# Refining a minibinder against an HPt domain-containing protein

Our target is an HPt domain-containing protein from Oxalobacteraceae.

Here is its sequence: MTASTDPDFRARLAALNAKFAATVPSTMDKIAQALAACNASIEDGQPGAEPLHQLHELLHGVAGSAGTFGYATLGQEARRIEQQVRAVMKQGSGWAPVPAQVERLLAWAARDPGAIEFDTSN

And here is the minibinder we start from: MTHKEYLQAVAEIVLAAAERMGGLSREDRDFLIAIRDDEGDDEFSFDTVRRLARVVRSHVRYYEANPDAPEQAAAARNISI

The predicted pose of the binder on its target:
Amino acid sequence: MTASTDPDFRARLAALNAKFAATVPSTMDKIAQALAACNASIEDGQPGAEPLHQLHELLHGVAGSAGTFGYATLGQEARRIEQQVRAVMKQGSGWAPVPAQVERLLAWAARDPGAIEFDTSN
Amino acid sequence: MTHKEYLQAVAEIVLAAAERMGGLSREDRDFLIAIRDDEGDDEFSFDTVRRLARVVRSHVRYYEANPDAPEQAAAARNISI
């Protein structure tokens, strides 16, 4: 089939969104691994710099892409946690609430990521 | 696919649809072209992604409001005229 016989706009976006949705489980696994590495590296309430940086980068990626296609709640949660992690990196404190927030994000994404709709509250 | 490739594919889909049906301002069209044609390896900034999301939502709303786009309506009117 050539590009001139492509389905309409909605069908093309839905197919693209389905491809993105298929990557969500793998991305969440990487976030869980980064969190575990942070927890394993704790000294005086602060994660090691390398696993903390990795966690930040993964959350930044989710925050940047998930909100585009109706995963707005997932993206908003990832952005909120990303901001806290960035503060932890700069200040060397504030890690205590982060594991629970990440665990809630992971649980939410595992329950039904496909039920995420566009968030029009902006 | 990477996050950047995904976002560029979104821009391409919206641009192609708007070429057929309208619904993009010149400013939004130029923005999407810049996204589509970006040759760098760096991820787009969070603010860039947020702007892209707003443009996409606006165009989806436009498309939903105009299911019989001018192209289709014009073809039907030309037959009956």
């Amino acid at each position: 089939m050539t590009a001139s016989t492509d389905p309409d706009f909605r069908a093309r976006l839905a197919a693209l969104n389905a491809k993105f949705a298929a990557t969500v489980p793998s991305t969440m696994d990487k976030i869980a691994q980064a969190l575990a590495a942070c927890n394993a590296s704790i000294e005086d309430g602060q994660p090691g710099a390398e696993p903390l940086h990795q966690l930040h980068e993964l959350l930044h990626g989710v925050a940047g892409s998930a909100g585009t296609f109706g995963y707005a709640t997932l993206g908003q949660e990832a952005r909120r946690i990303e901001q806290q992690v960035r503060a932890v990196m700069k200040q060397g404190s504030g890690w205590a609430p982060v594991p629970a927030q990440v665990e809630r994000l992971l649980a939410w994404a595992a329950r039904d990521p496909g039920a995420i709709e566009f968030d029009t509250s902006n | 696919m990477t996050h950047k490739e995904y976002l560029q594919a979104v821009a391409e889909i919206v641009l192609a649809a708007a070429e057929r049906m309208g619904g993009l301002s010149r400013e939004d069209r130029d923005f999407l072209i810049a996204i589509r044609d970006d040759e760098g390896d760096d991820e787009f900034s969070f603010d860039t992604v947020r702007r892209l999301a707003r443009v996409v939502r606006s165009h989806v709303r436009y498309y939903e409001a105009n299911p019989d786009a001018p192209e289709q309506a014009a073809a039907a009117r030309n037959i009956s005229i």

Every structure and binding effect we discuss is predicted by computation, not measured.

## Round 1

We begin with E to W at position 64, in the binder's third helix, where the glutamate forms a salt bridge with target R10. This variant is predicted to bind less avidly than the running best, our starting design. It has no reliable placement on the target, perhaps because a bulky, neutral ring cannot replace the charge pairing.

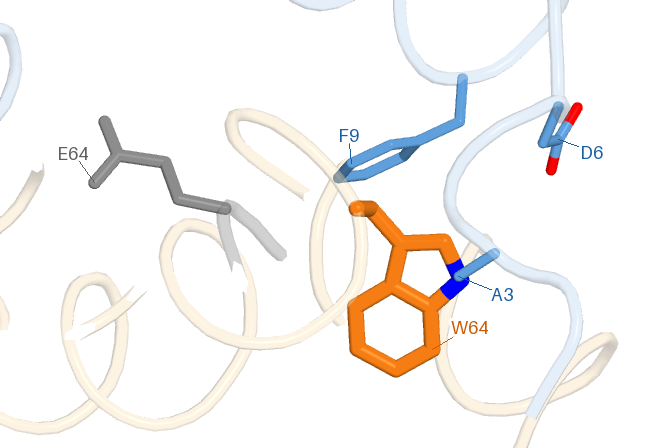
E to W at position 64 near target A3, D6 and F9, with the old binder overlaid on the new pose, the old side chain gray, the new one orange and target residues blue. In every panel, a dashed line is a polar contact in that particular model; a bond that most other predictions lack is treated as absent in the text.

## Round 2

Now take I to Q at position 13, in the first helix. The isoleucine nestles among target F9, R12, L13 and L16. The predicted effect on binding is unfavorable, and the binder's position becomes uncertain. A polar amide probably suits this largely greasy patch poorly.

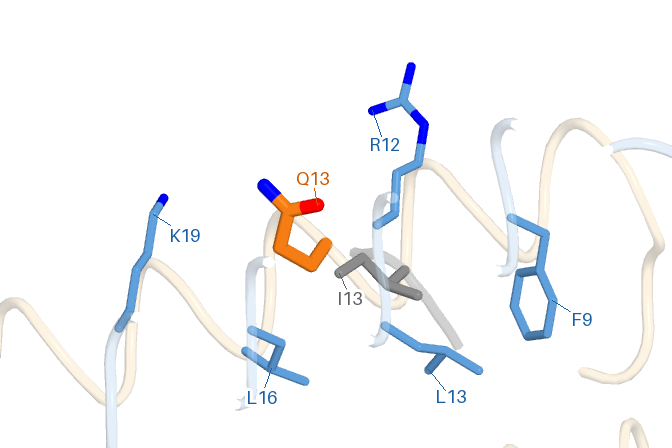
I to Q at position 13, with target F9, R12, L13, L16 and K19.

## Round 3

Two mutations come together: R to T at position 61, which has no regular target contact, and E to Y at position 64, the partner of target R10. The binder is expected to rank below the running best. No convincing complex emerges. The missing negative charge could explain that, though we cannot separate the two mutations.

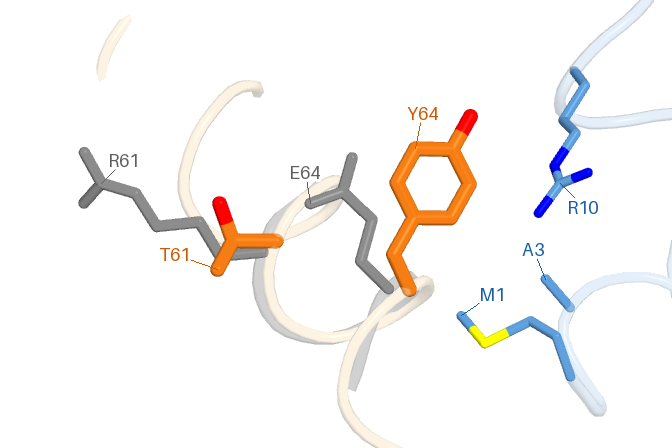
R to T at position 61 and E to Y at position 64, with target M1, A3 and R10.

## Round 4

Next come A to T at position 17 and V to K at position 60. Both original residues rest against target F9. The model predicts impaired binding and cannot place the binder with confidence. That target ring plausibly prefers nonpolar neighbors, but either mutation could be responsible.

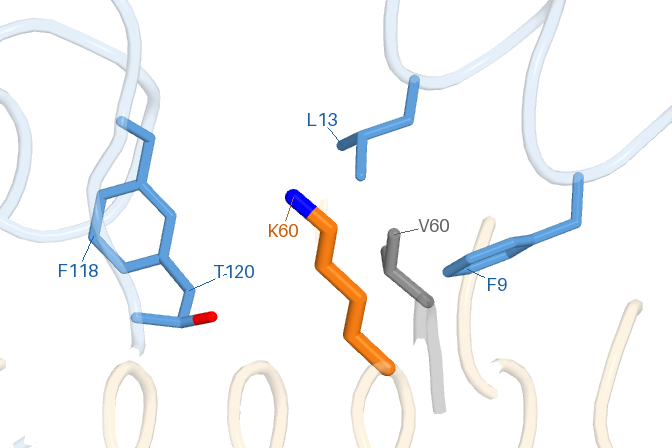
V to K at position 60, with target F9, L13, F118 and T120.

## Round 5

Consider F to V at position 46, in the third helix, where the ring lies against target A63, G64 and R79. The modelled complex shows weaker binding, with no dependable arrangement. Valine may be too short to cover the same surface.

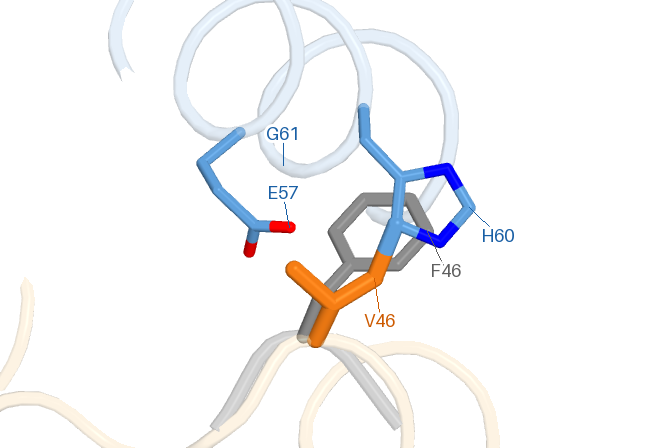
F to V at position 46, with target E57, H60 and G61.

## Round 6

We return to the salt bridge with target R10, through E to Q at position 64. This variant is expected to bind less avidly than the running best, and again its placement is unresolved. Glutamine keeps roughly glutamate's shape without its charge, so the charge itself appears to matter.

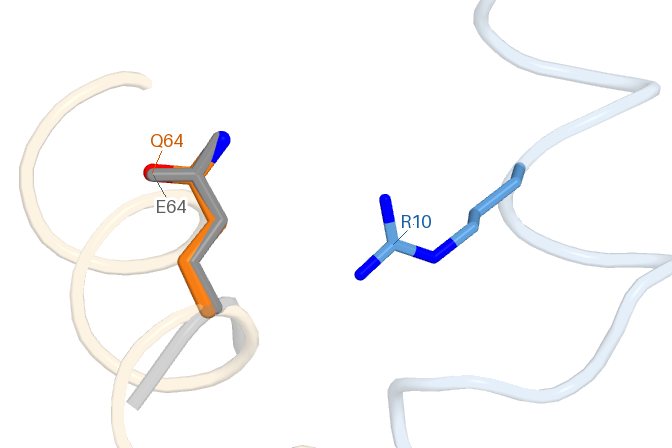
E to Q at position 64, with target R10.

## Round 7

In the first helix, we have Y to M at position 6. The tyrosine touches target L16, F20 and F69 and hydrogen bonds to target N17. The computed effect on binding is favorable, and we carry the mutation forward.

The binder shifts, with methionine against target K19, F20 and F69. Binder H3 gains a hydrogen bond to target T23, binder L7 meets target S65, and binder R20 forms a salt bridge with target D6. Meanwhile, binder M1 leaves target L16, and binder H3 leaves target G61. A flexible, nonpolar side chain may let the whole helix settle more comfortably.

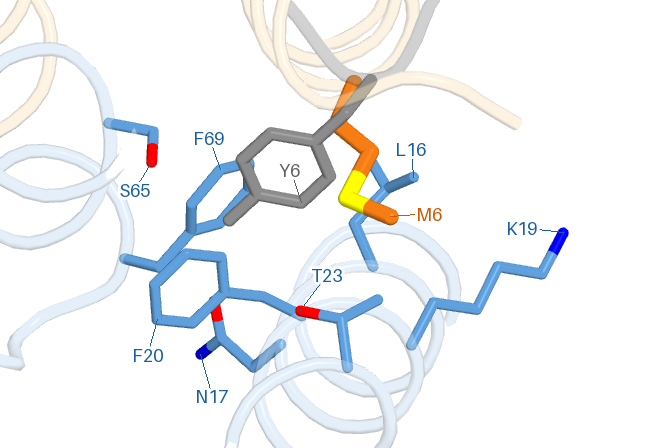
Y to M at position 6, with target residues including L16, N17, K19, F20 and F69.

## Round 8

Here we pair A to P at position 16 with F to A at position 46. The original alanine grazes target R12, and the phenylalanine now leans on target R79. As a binder, this variant is predicted to fall below the running best. Proline makes no lasting contact, and the new alanine hardly reaches R79. Lost packing could be the cause, as could proline disturbing the first helix.

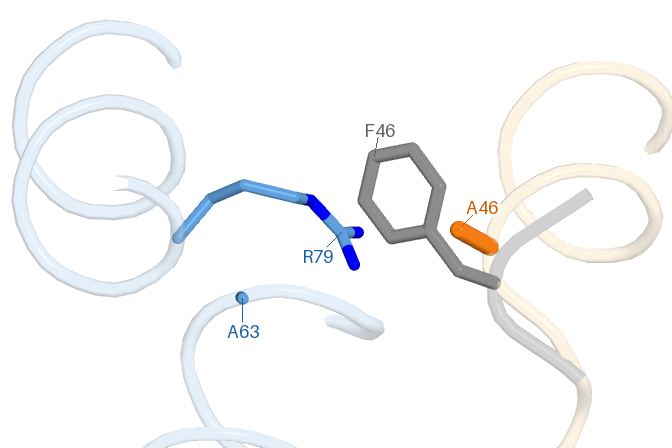
F to A at position 46, with target A63 and R79.

## Round 9

Next are E to V at position 12 and, in a loop, F to L at position 44. The old residues just brush target R12 and H60, respectively. The model predicts essentially unaltered binding, so neither mutation stays.

Valine still skims R12, and leucine has a backbone hydrogen bond to H60. Elsewhere, target D6 loses its salt bridge and backbone hydrogen bond with the binder, while binder R50 parts from the similarly charged target R79. These gains and losses may cancel.

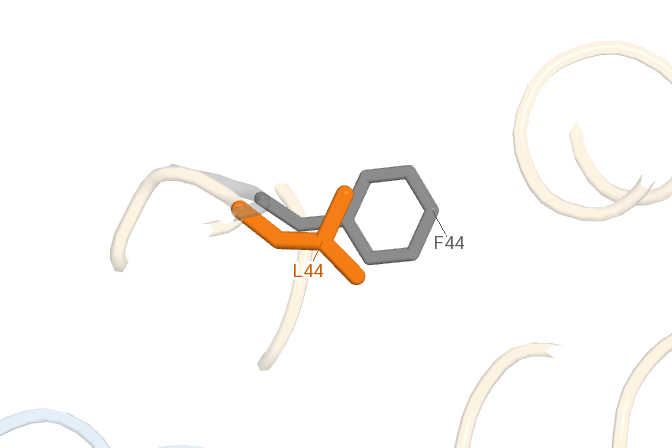
F to L at position 44, with no target residue near enough to draw.

## Round 10

We revisit F to V at position 46, now in the design carrying M6, where the ring contacts target R79. The predicted complex shows impaired binding. Valine touches target H60 instead, and binder H3 loses target S65. With valine unfavorable in both backgrounds, this position seems to need a large side chain.

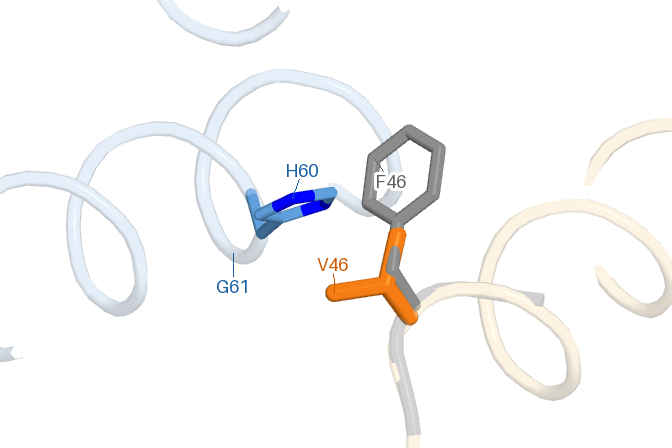
F to V at position 46, with target H60 and G61.

## Round 11

Now take V to S at position 10 with R to D at position 50. The valine contacts target L16, T68 and F69, while the arginine sits near target R79. This variant is predicted to bind far more avidly than the running best, and we keep both mutations.

Serine retains only the F69 contact. Aspartate forms a salt bridge with R79, and binder F46 gains contacts with target H60, G64 and E82. Turning repulsion into attraction is an appealing explanation, but neither mutation is tested alone, so we cannot assign the credit.

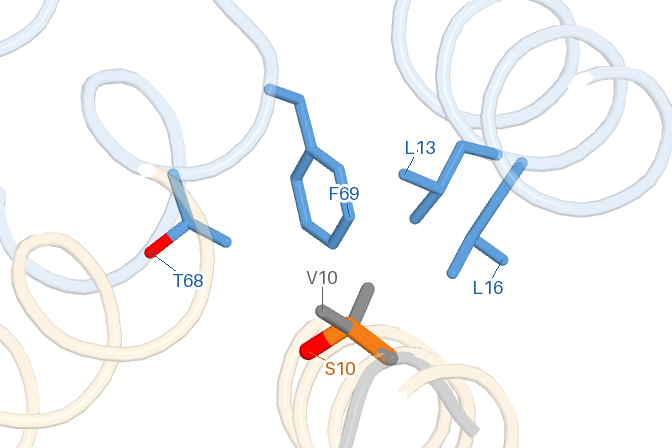
V to S at position 10, with target L13, L16, T68 and F69.

## Round 12

This round brings E to L at position 43, a loop residue touching target H60, and H to F at position 59, a third-helix residue touching target F9. The predicted effect on binding is favorable, and both join the running best.

Each new residue keeps the same partner, although binder Y63 loses its packing against target D6 and R10. More hydrophobic side chains may suit the rings of H60 and F9, but their individual contributions are unknown.

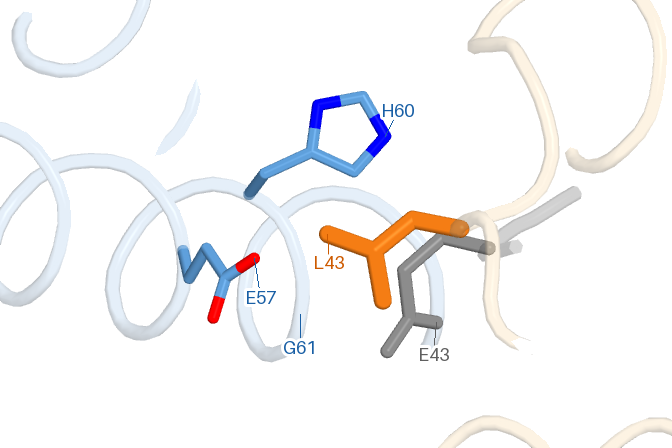
E to L at position 43, with target E57, H60 and G61.

## Round 13

What about P to A at position 70, a loop residue with no consistent target contact? The binder is expected to rank alongside the running best, which we retain. Alanine also stays clear of the target, which probably explains the result, even though binder Y63 regains packing against target D6.

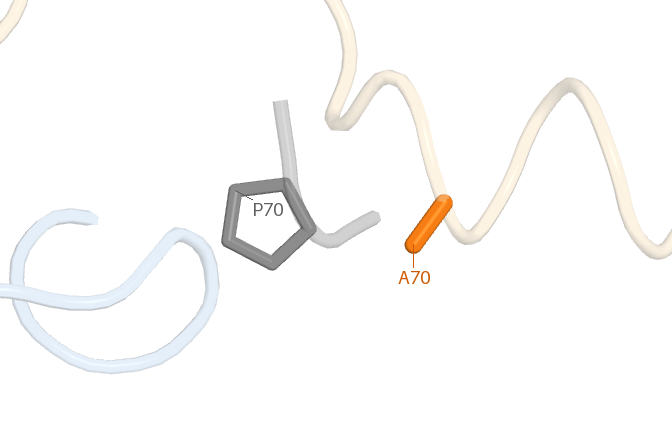
P to A at position 70, with no target residue within drawing range.

## Round 14

We turn to F to L at position 59, where the ring meets target F9. The model predicts weaker binding. Leucine still touches F9, and binder I13 and M21 pick up target L13 and D6, respectively, while binder H3 loses target T27. Contact between two aromatic rings may offer something that leucine cannot.

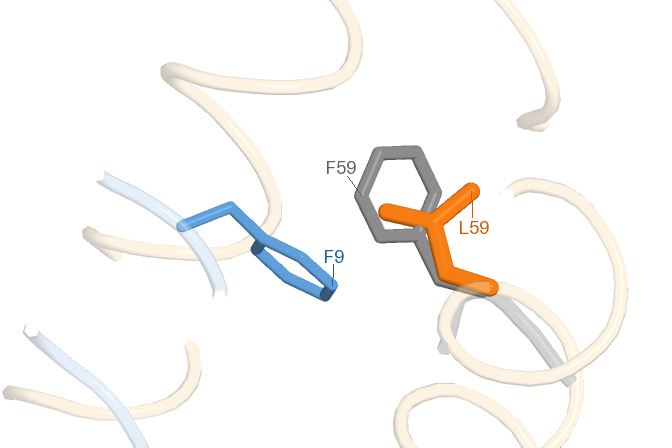
F to L at position 59, with target F9.

## Round 15

Next is D to Y at position 68, another loop residue without a regular target partner. The modelled complex shows about the same binding, so we keep aspartate. Tyrosine only grazes target A3 and T5, presumably too lightly to matter.

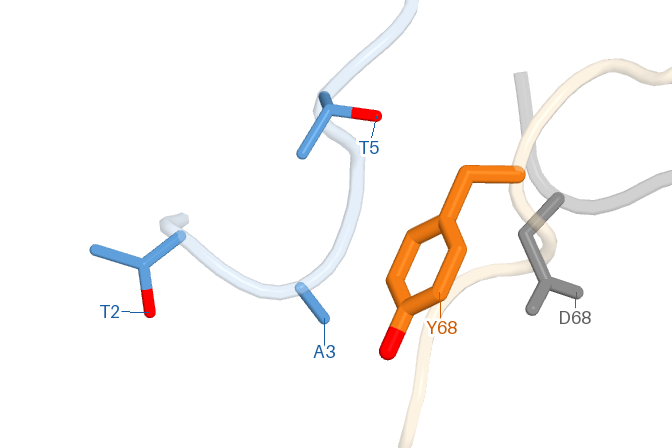
D to Y at position 68, with target T2, A3 and T5.

## Round 16

Now combine I to G at position 13 with L to K at position 43. Isoleucine contacts target F9, R12 and L16, and leucine contacts target H60. This variant is predicted to bind far less avidly than the running best.

Glycine scarcely reaches F9 and R12, while lysine touches target E57, H60 and G61 and forms a salt bridge with E57. Other contacts come and go, with binder M6 losing target L16 and binder A53 losing target T68. Glycine may leave a cavity and loosen the helix, outweighing the new bridge, though lysine could share the blame.

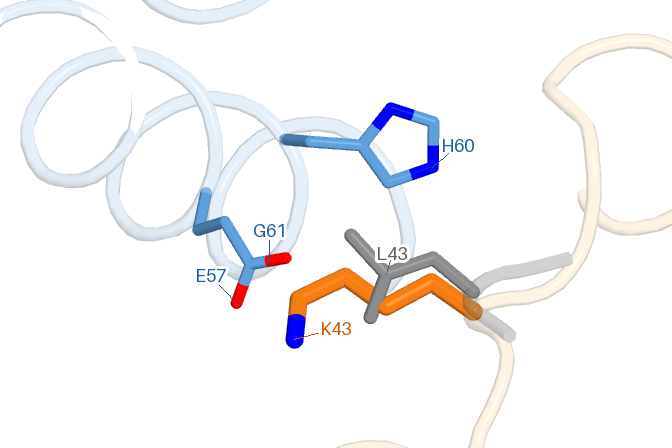
L to K at position 43, with target E57, H60 and G61.

## Round 17

In the third helix, we have V to A at position 49 and Y to F at position 63. Valine touches target G64, while tyrosine touches target F9 and hydrogen bonds to the backbone of target D6. The computed effect on binding is roughly neutral, and neither is kept.

Alanine still reaches G64, and phenylalanine lies against target D6, F9 and R10. The added packing may offset the lost hydrogen bond.

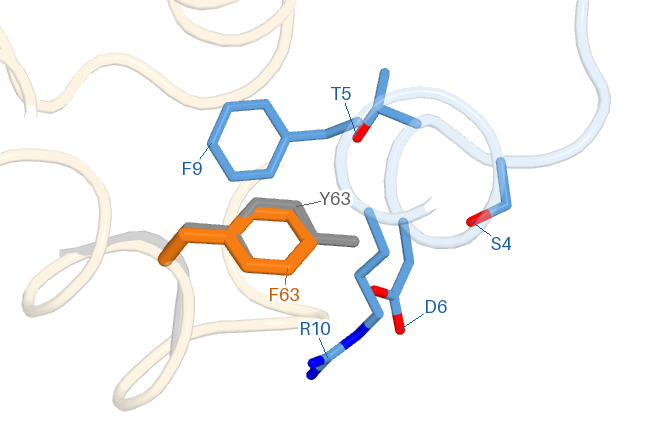
Y to F at position 63, with target S4, T5, D6, F9 and R10.

## Round 18

Here F to V at position 44 accompanies F to L at position 59. Binder F44 now has a backbone hydrogen bond to target H60, and binder F59 meets target F9. The binder is predicted to rank below the running best.

Both contacts survive, while binder I13 again gains target L13 and binder H3 loses target T27. Leucine at 59 is unfavorable on its own, so it could account for this result.

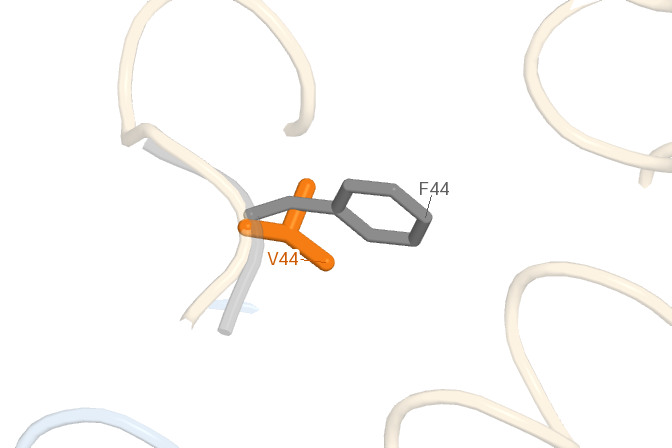
F to V at position 44, with no target residue close enough to show.

## Round 19

Consider L to Y at position 43 with Y to K at position 63. Leucine rests on target H60, and the original tyrosine engages target F9 and the backbone of target D6. The model predicts impaired binding.

The new tyrosine spreads across target E57, H60 and G61. Lysine touches D6 and F9 without the hydrogen bond, and binder S10 and A53 lose target F69 and T68, respectively. A positive charge may be unwelcome near target F9 and R10, but the two mutations remain entangled.

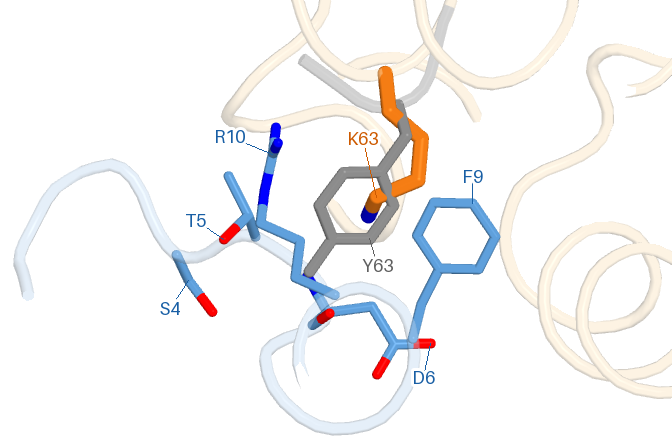
Y to K at position 63, with target S4, T5, D6, F9 and R10.

## What this target wants

Our overall best comes from round 12 and is predicted to bind far better than the start. It carries Y to M at position 6, V to S at position 10, E to L at position 43, R to D at position 50 and H to F at position 59.

Here is its sequence: MTHKEMLQASAEIVLAAAERMGGLSREDRDFLIAIRDDEGDDLFSFDTVDRLARVVRSFVRYYEANPDAPEQAAAARNISI

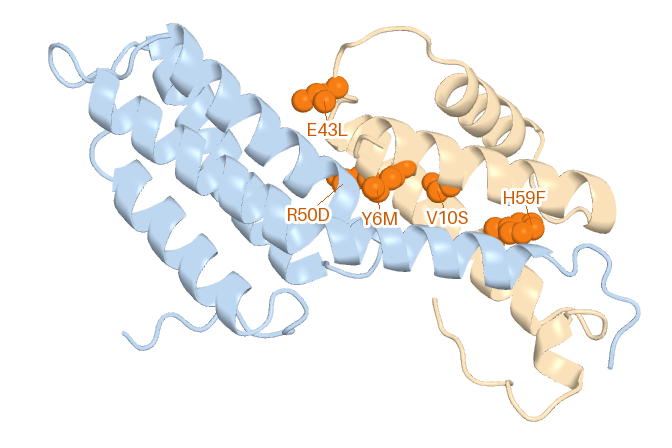
The whole final complex, with the target pale blue, the binder pale orange and side chains that differ from the start as orange spheres.

Along the binder's first helix, the predictions favor nonpolar packing: flexible M6 against target L16, F20 and F69, and I13 against target F9, R12 and L16. Around target F9, they favor hydrophobic neighbors, including binder A17 and V60, with phenylalanine preferred to leucine at 59.

They also favor a large ring at binder position 46, spanning target H60, G64 and R79, and acidic residues facing target arginines: E64 opposite R10 and D50 opposite R79. Remember that binder D50 is supported only together with S10, and L43 only together with F59.

The predictions argue against neutralizing binder position 64, shrinking 46 or making 13 polar. Paired mutations add more tentative warnings against glycine at 13, proline at 16 and lysine at 60 or 63.